# Tuning an antibody Fv against an Oscillibacter DUF6881 protein

The target was a DUF6881 domain-containing protein from Oscillibacter.

Target sequence: MRYYMIQWQPEADDDPVRMYLELSDDGLTAYRRLEMYQNGIYAALEEPAPADLSTLTGEGERMILSASQFNEVWHQTRELPDGLMGLFF

Starting Fv, with heavy (HC) and light (LC) chains each numbered sequentially: VH: EVQLVESGGGLVQPGGSLRLSCAASEFNPLLDQESWVRQAPGKGLEWVSVIWNEGLTFYADSVKGRFTISRDNSKNTLYLQMNSLRAEDTGVYYCARERFALLAYWGQGTLVTVSS VL: DIQMTQSPSSLSASVGDRVTITCQASQDIKYFLNWYQQKPGKAPKLLIFDASKLHTGVPSRFSASGSGTDFTFTISSLQPEDIATYYCHQKNKYPWTFGQGTRLEIK

A model of the two together, with the target as the first chain:
Amino acid sequence: MRYYMIQWQPEADDDPVRMYLELSDDGLTAYRRLEMYQNGIYAALEEPAPADLSTLTGEGERMILSASQFNEVWHQTRELPDGLMGLFF
Amino acid sequence: EVQLVESGGGLVQPGGSLRLSCAASEFNPLLDQESWVRQAPGKGLEWVSVIWNEGLTFYADSVKGRFTISRDNSKNTLYLQMNSLRAEDTGVYYCARERFALLAYWGQGTLVTVSS
Amino acid sequence: DIQMTQSPSSLSASVGDRVTITCQASQDIKYFLNWYQQKPGKAPKLLIFDASKLHTGVPSRFSASGSGTDFTFTISSLQPEDIATYYCHQKNKYPWTFGQGTRLEIK
């Protein structure tokens, strides 16, 4: 597995500011994705999907994460009561 | 619990510069953001700036191009470099830690006075 | 930028009174609004987040509601320790903005 954090300067109000990404070693499958927005909403997806790291990154800044770093972020979203989970607006 | 301590405030002339510091007891750069919020004497709160990390910052229009927010993760310290200071920049400057857009932890503030 | 307008700017009330403060946004901010309390010489304290959710450790006499552009903050029974200035704060998008504040005093 490969793990990334991608950040953007958002161009629209509903653009993500940050995405945390779990990819297969070949980079062709995304397993877990967490998007964070400037309003504190985040969206978490666990369904495997076809992926292209270049397309997902776009104009963003890409940073490599360890598995433990990704999992810490992921687990923090599960410790929130009712969370700021997964409401797509 | 998270503790935040500001320092570096003082008296400065218009056009001068100051660098504010905020020492945090806890900070996770993967989850946390830090903001500066100011308050002019007898006035309300004004959000100034936020940092997500060194590459991602946002500013109020009133300070863009004059103020620079930065962070040293090895020291758990937030900075605000204030240049070209104006009288309207006078106020108490709070640092605050944000997680999930909640400004739940605030410092006690440091006073900046811009006066000739 | 999103402007936030609070009403009233100041308020006098007696202990035990129900206190209501309103906040109006210049554009739709959905539920992305927080309420803060600030006592003289102190840092602001988060009371309510996401329009209606009580922050940990905040007394149940505090409540809030609203969405879109119109928001209401209520103290069900005013206590002496509630003397403060109250701020609404929109977090829908940067730059974040606060209301001008409502100063609450005991009669």

All structures and mutation effects here came from computation, and none was measured by experiment.

## CDR-H1 and CDR-H2

Round 1 tried HC Leu30→Thr/Gly55→His. Leu30 had packed against target Leu65, Gln69 and Val73 and made backbone hydrogen bonds to Arg18 and Tyr20, while Gly55 had no stable contact. For binding, the pair was predicted to be beneficial, and it became the current lead. Thr30 kept those bonds and sat against target Met5 and Leu65, although HC Pro29 lost its bond to Arg18. His55 packed against and hydrogen-bonded to target Glu61. Giving that carboxylate a donor plausibly helped, but neither mutation was tested alone.

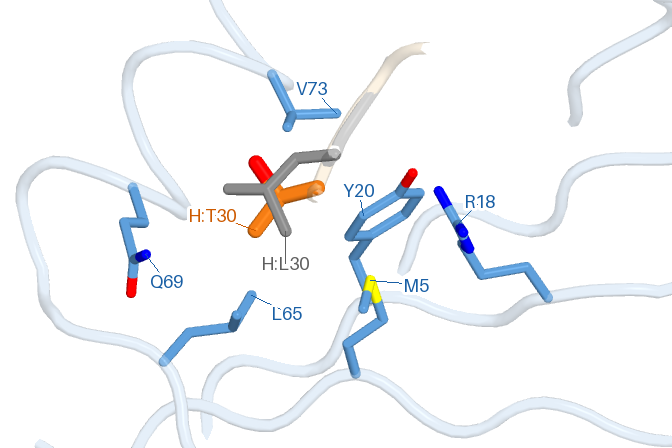
HC Leu30→Thr (old side chain gray, new orange) with target Met5, Arg18, Tyr20, Leu65, Gln69 and Val73 (blue). Only one of the repeated predictions is pictured each time, with dashes for its possible hydrogen bonds; a bond that most other predictions lack is treated as absent in the text.

Round 2 made HC Trp52→Phe/Leu56→Asp. Trp52 had covered target Val17, Arg18 and Met36, with a backbone bond to Gln7, and Leu56 had lain across target Gln7, Trp8, Gln9 and Val17. With these mutations, computed affinity fell sharply, and the complex could not be modelled reliably. Shrinking the ring while putting a charge on partly nonpolar surface may have undermined CDR-H2.

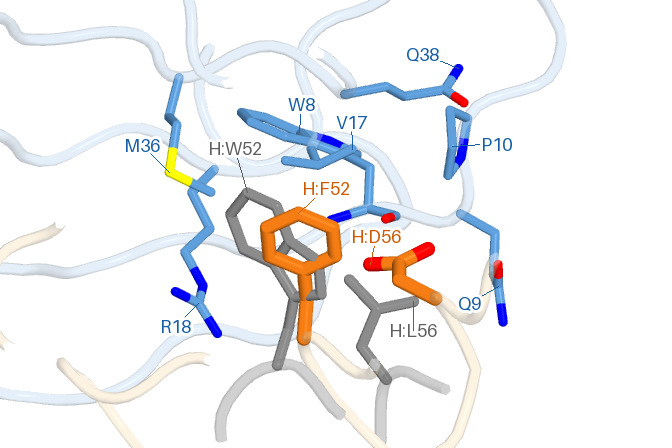
HC Trp52→Phe/Leu56→Asp with target Trp8, Gln9, Val17, Arg18 and Met36.

## CDR-H3 and CDR-L1

Round 3 tested HC Phe100→Ile/Leu102→Phe. Phe100 had nestled among target Met36, Gln76, Thr77 and Leu80, whereas Leu102 only grazed Leu84. In this variant, the predicted hold on the target was much weaker. No trustworthy binding mode emerged. Branched isoleucine may have been a poor substitute for a flat ring, or Phe102 may have crowded the loop.

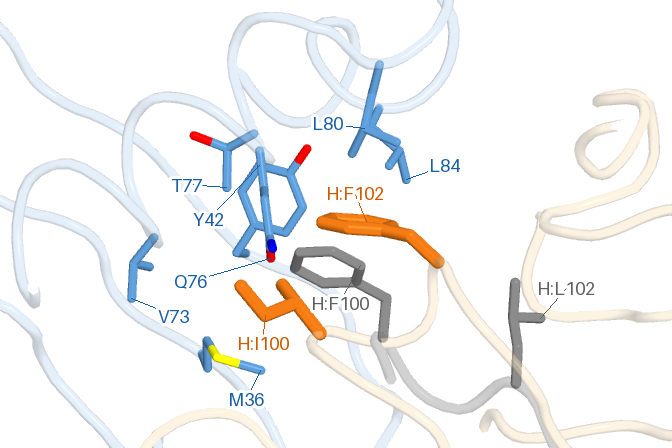
HC Phe100→Ile/Leu102→Phe with target Met36, Gln76, Thr77, Leu80 and Leu84.

Round 4 combined HC Ala101→Lys/LC Tyr31→Asp. Ala101 had rested on target Asn39, and Tyr31 had brushed Ile41. Taken together, the mutations appeared to strongly disfavor modelled binding. The Fv's placement became uncertain, leaving no contacts to interpret, though a long, charged lysine might not have fitted alanine's space.

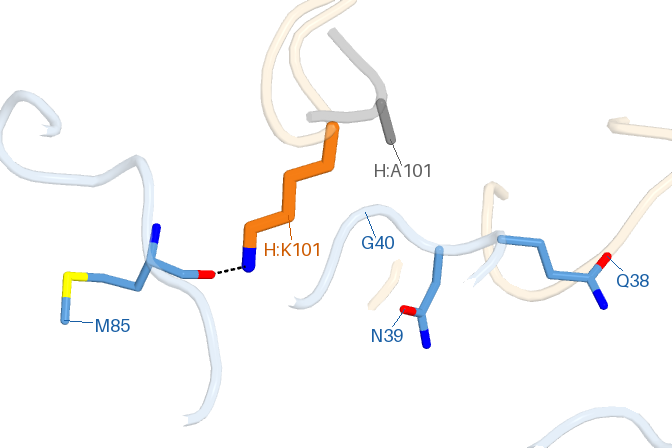
HC Ala101→Lys with target Gln38, Asn39, Gly40 and Met85.

## CDR-H2 and CDR-H3

Round 5 brought in HC Trp52→Tyr/Glu54→Gly. Trp52 had been on target Val17, Arg18 and Met36, backbone-bonded to Gln7, and Glu54 had no lasting partner. The computed verdict was a gain, making this the current lead. Tyr52 still covered target Val17 and Met36, and Gly54 skimmed Glu61 and Met63. HC Asn53 and His55 gained backbone bonds to target Gln7 and Glu61, respectively, and HC Asn28 bonded to Glu72, although HC Thr30, Leu31 and Phe100 lost some packing. Glycine may have let the loop settle while removing a negative charge near target Glu61.

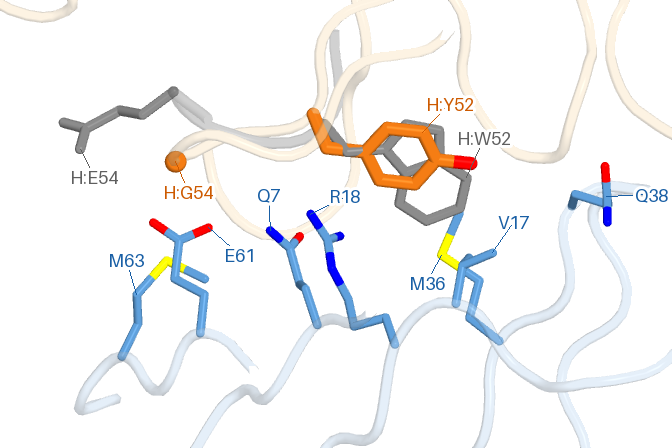
HC Trp52→Tyr/Glu54→Gly with target Gln7, Val17, Met36, Glu61 and Met63.

Round 6 tried HC Phe58→Ile/Glu98→Met. Phe58 had packed on target Pro10, while Glu98 made no consistent contact. For binding, the pair was predicted to be detrimental. Ile58 still met the proline and Met98 found no partner, so the contacts did not explain the loss. Aromatic rings do stack well on proline, which isoleucine cannot imitate.

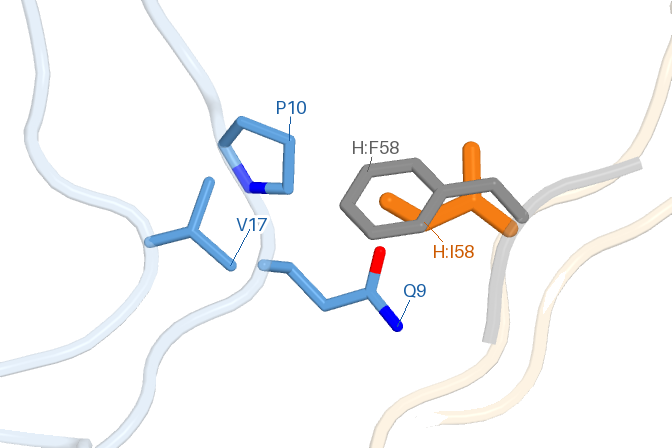
HC Phe58→Ile with target Gln9, Pro10 and Val17.

Round 7 made HC Ala101→Gly/Ala104→Val. In the current lead, Ala101 only lightly touched target Asn39 and Gly40, and Ala104 packed against Phe89. With these mutations, expected affinity increased, and both were carried forward. Gly101 kept the same light touch, Val104 grazed target Phe88, and HC Arg99 gained a hydrogen bond to target Gln76. The benefit may therefore have come indirectly, from an adjustment of CDR-H3.

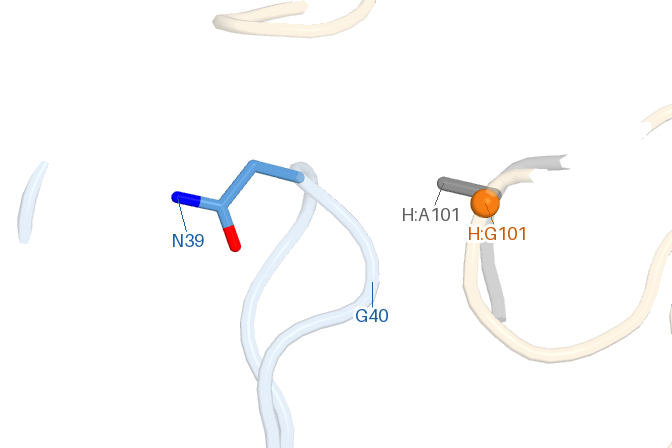
HC Ala101→Gly with target Asn39 and Gly40.

Round 8 tested HC Leu56→Asp/Leu102→Gln. Leu56 had spanned target Gln7, Trp8 and Gln9, and Leu102 had just reached Phe88. This variant's modelled grip was far weaker, with no dependable docking. Since round 2 had gone the same way, Asp56 was the common suspect, probably because a carboxylate is costly to bury. It was never tested alone, however.

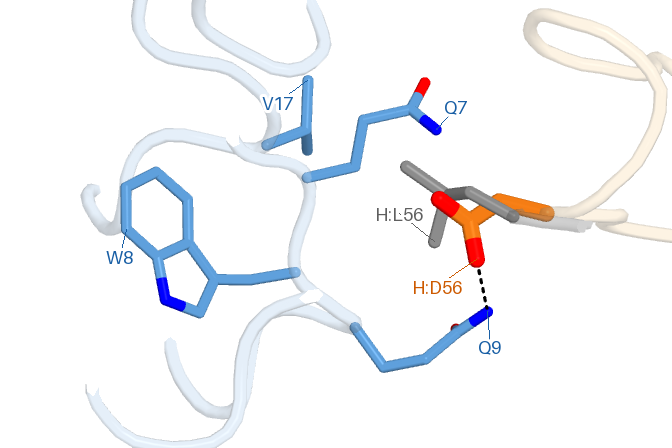
HC Leu56→Asp with target Gln7, Trp8, Gln9 and Val17.

## The light-chain loops and the adjoining heavy-chain surface

Round 9 paired LC His55→Gln/Thr56→Trp in CDR-L2. His55 had brushed target Phe88, and Thr56 had no regular contact. Taken as a pair, they appeared binding-neutral in the prediction, so the current lead stood. Neither new residue engaged the target consistently, suggesting that this edge contributed little.

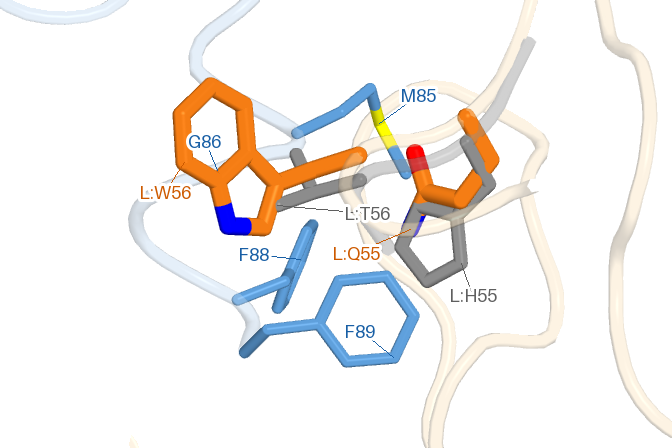
LC His55→Gln/Thr56→Trp with target Met85, Gly86, Phe88 and Phe89.

Round 10 combined HC Gly101→Gln/LC Phe32→His. Gly101 had skimmed target Asn39 and Gly40, while Phe32 packed on Asn39 and Ile41. The computed verdict was a loss. Gln101 pressed against target Gly40, and His32 kept the old packing while adding a bond to the Asn39 backbone. HC Thr30 regained target Leu65, but HC Arg99 lost its bond to Gln76. Bulk at HC 101 may have displaced the loop, or histidine may have suited target Ile41 less well.

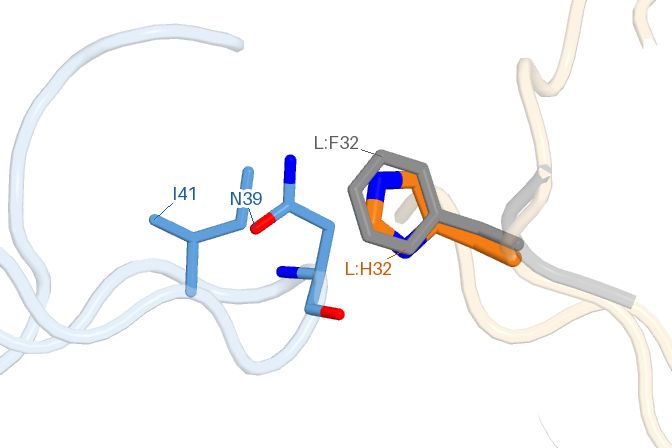
LC Phe32→His with target Asn39 and Ile41.

Round 11 tried HC Phe100→Tyr/LC Phe32→Gln. Phe100 had by now settled against target Tyr42, Gln76 and Phe88, with Phe32 on Asn39 and Ile41. For binding, the combination was predicted to be detrimental. Tyr100 packed on target Tyr42, Leu84 and Phe88 and hydrogen-bonded to Gln76, while Gln32 retained its predecessor's partners. Both mutations added polar groups beside hydrophobic surface, and the new bond perhaps failed to repay the cost of shedding water.

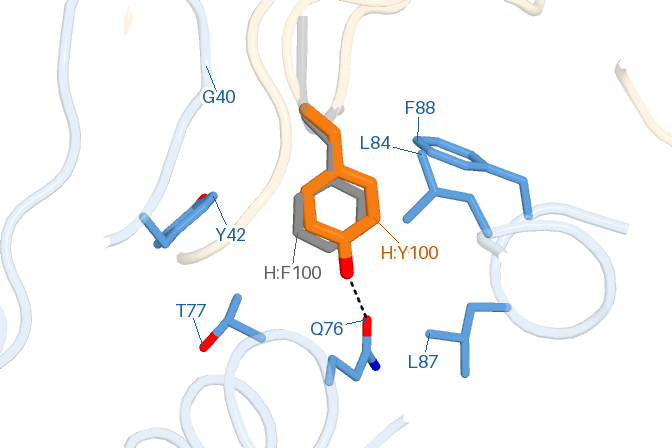
HC Phe100→Tyr with target Tyr42, Gln76, Leu84 and Phe88.

Round 12 made LC Tyr31→Arg/Tyr94→Glu. Tyr31 had grazed target Ile41, and Tyr94, in CDR-L3, had packed on Gln38 and formed a backbone bond with it. With these mutations, computed affinity dropped steeply. Arg31 merely brushed target Gly83, and Glu94 disengaged. HC His55 also lost its packing on target Glu61, and HC Thr57 its backbone bond to Gln9. New contacts elsewhere, including HC Gln33 to target Arg18, did not compensate. The Tyr94 ring may have helped seat the whole Fv.

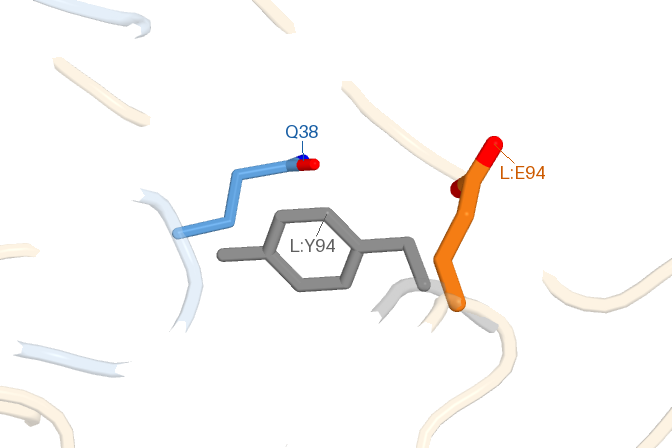
LC Tyr94→Glu with target Gln38.

Round 13 tested HC Tyr52→Arg/LC Tyr94→Asn. Tyr52 had covered target Val17 and Met36, and Tyr94 had held Gln38. In this variant, the predicted hold was much weaker. The Fv shifted, and both new residues bonded to the target's Gln38 backbone and packed on Asn39. Some contacts appeared elsewhere, but HC Asn28 lost its bond to target Glu72, as did HC Asn53 to Gln7. Polar contacts seemed a poor trade for aromatic packing.

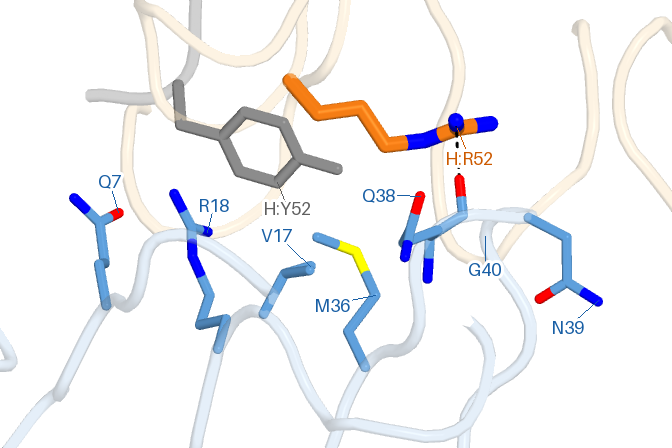
HC Tyr52→Arg with target Val17, Met36, Gln38 and Asn39.

Round 14 brought in HC Leu56→Val/LC Thr56→Phe. Leu56 had lain along target Gln7, Trp8 and Gln9, whereas Thr56 had no stable partner. Taken together, the mutations appeared to disfavor modelled binding. Val56 kept those neighbors, Phe56 reached target Leu87, and LC Lys53 gained a salt bridge to target Asp82. The contacts offered no clear explanation, though the shorter valine may have packed less snugly.

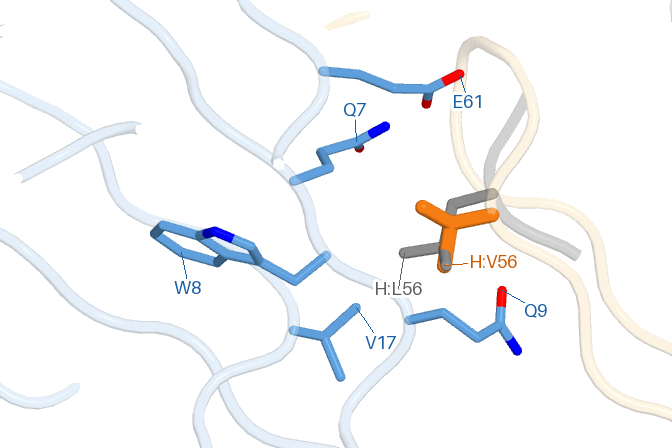
HC Leu56→Val with target Gln7, Trp8 and Gln9.

Round 15 combined LC Phe32→Lys/His55→Met. Phe32 had rested on target Asn39 and Ile41, and His55 had only just touched Phe88. The computed verdict was a heavy loss. Lys32 kept both partners and bonded to the target's Asn39 backbone, while Met55 packed on Phe89. The contacts alone did not account for the drop, but every variant with a more polar residue at LC 32 had fared worse, hinting that the site preferred a nonpolar ring.

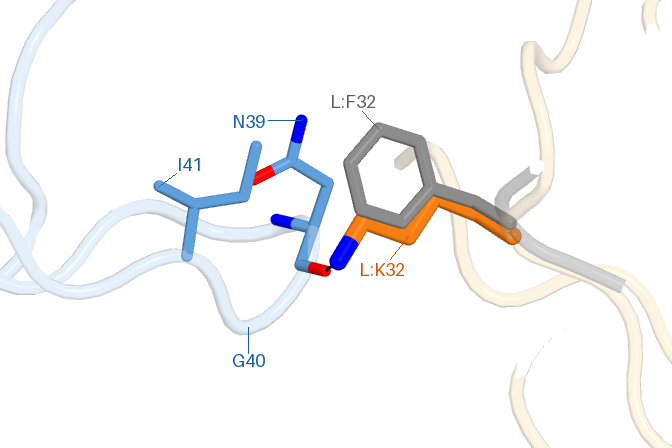
LC Phe32→Lys with target Asn39, Gly40 and Ile41.

## What the target wants from a binder

The best design came from round 7 and carried HC Leu30→Thr/Trp52→Tyr/Glu54→Gly/Gly55→His/Ala101→Gly/Ala104→Val, with the light chain unchanged. It was predicted to bind far better than the start, through a confidently modelled interface.

Final sequence: VH: EVQLVESGGGLVQPGGSLRLSCAASEFNPTLDQESWVRQAPGKGLEWVSVIYNGHLTFYADSVKGRFTISRDNSKNTLYLQMNSLRAEDTGVYYCARERFGLLVYWGQGTLVTVSS VL: DIQMTQSPSSLSASVGDRVTITCQASQDIKYFLNWYQQKPGKAPKLLIFDASKLHTGVPSRFSASGSGTDFTFTISSLQPEDIATYYCHQKNKYPWTFGQGTRLEIK

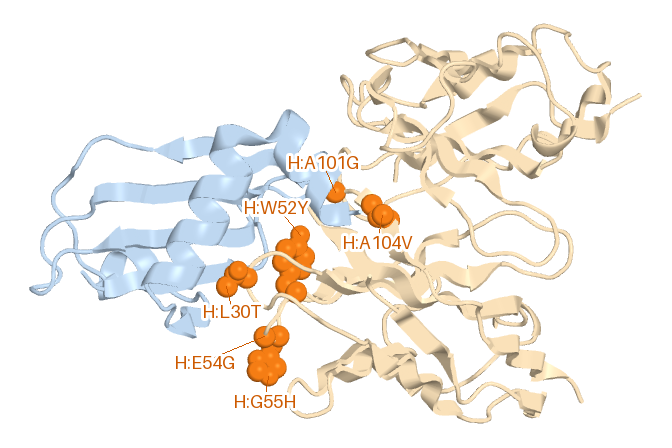
The final complex, with the target pale blue, the binder pale orange and the mutated side chains as orange spheres.

Mutations always came in pairs, so single-position preferences remain inferences. The predictions favored aromatic or nonpolar side chains at the main packing sites: HC Tyr52 on target Val17 and Met36, HC Leu56 along Gln7 to Gln9, HC Phe58 on Pro10, and HC Phe100 against Tyr42 and Phe88. The same held for LC Phe32 on target Ile41 and LC Tyr94 on Gln38.

Around these, they favored glycine at HC 54 and 101 and well-placed polar links: HC Thr30 backbone-bonded to target Arg18 and Tyr20, HC His55 to Glu61, HC Asn28 to Glu72 and HC Arg99 to Gln76. The salt bridge from LC Lys93 to target Asp13 was retained, though that residue was never varied.

The predictions argued against charged or more polar replacements at the packing sites, even ones that added a hydrogen bond, and against long side chains at HC 101. Extra contacts from CDR-L2 brought no computed gain.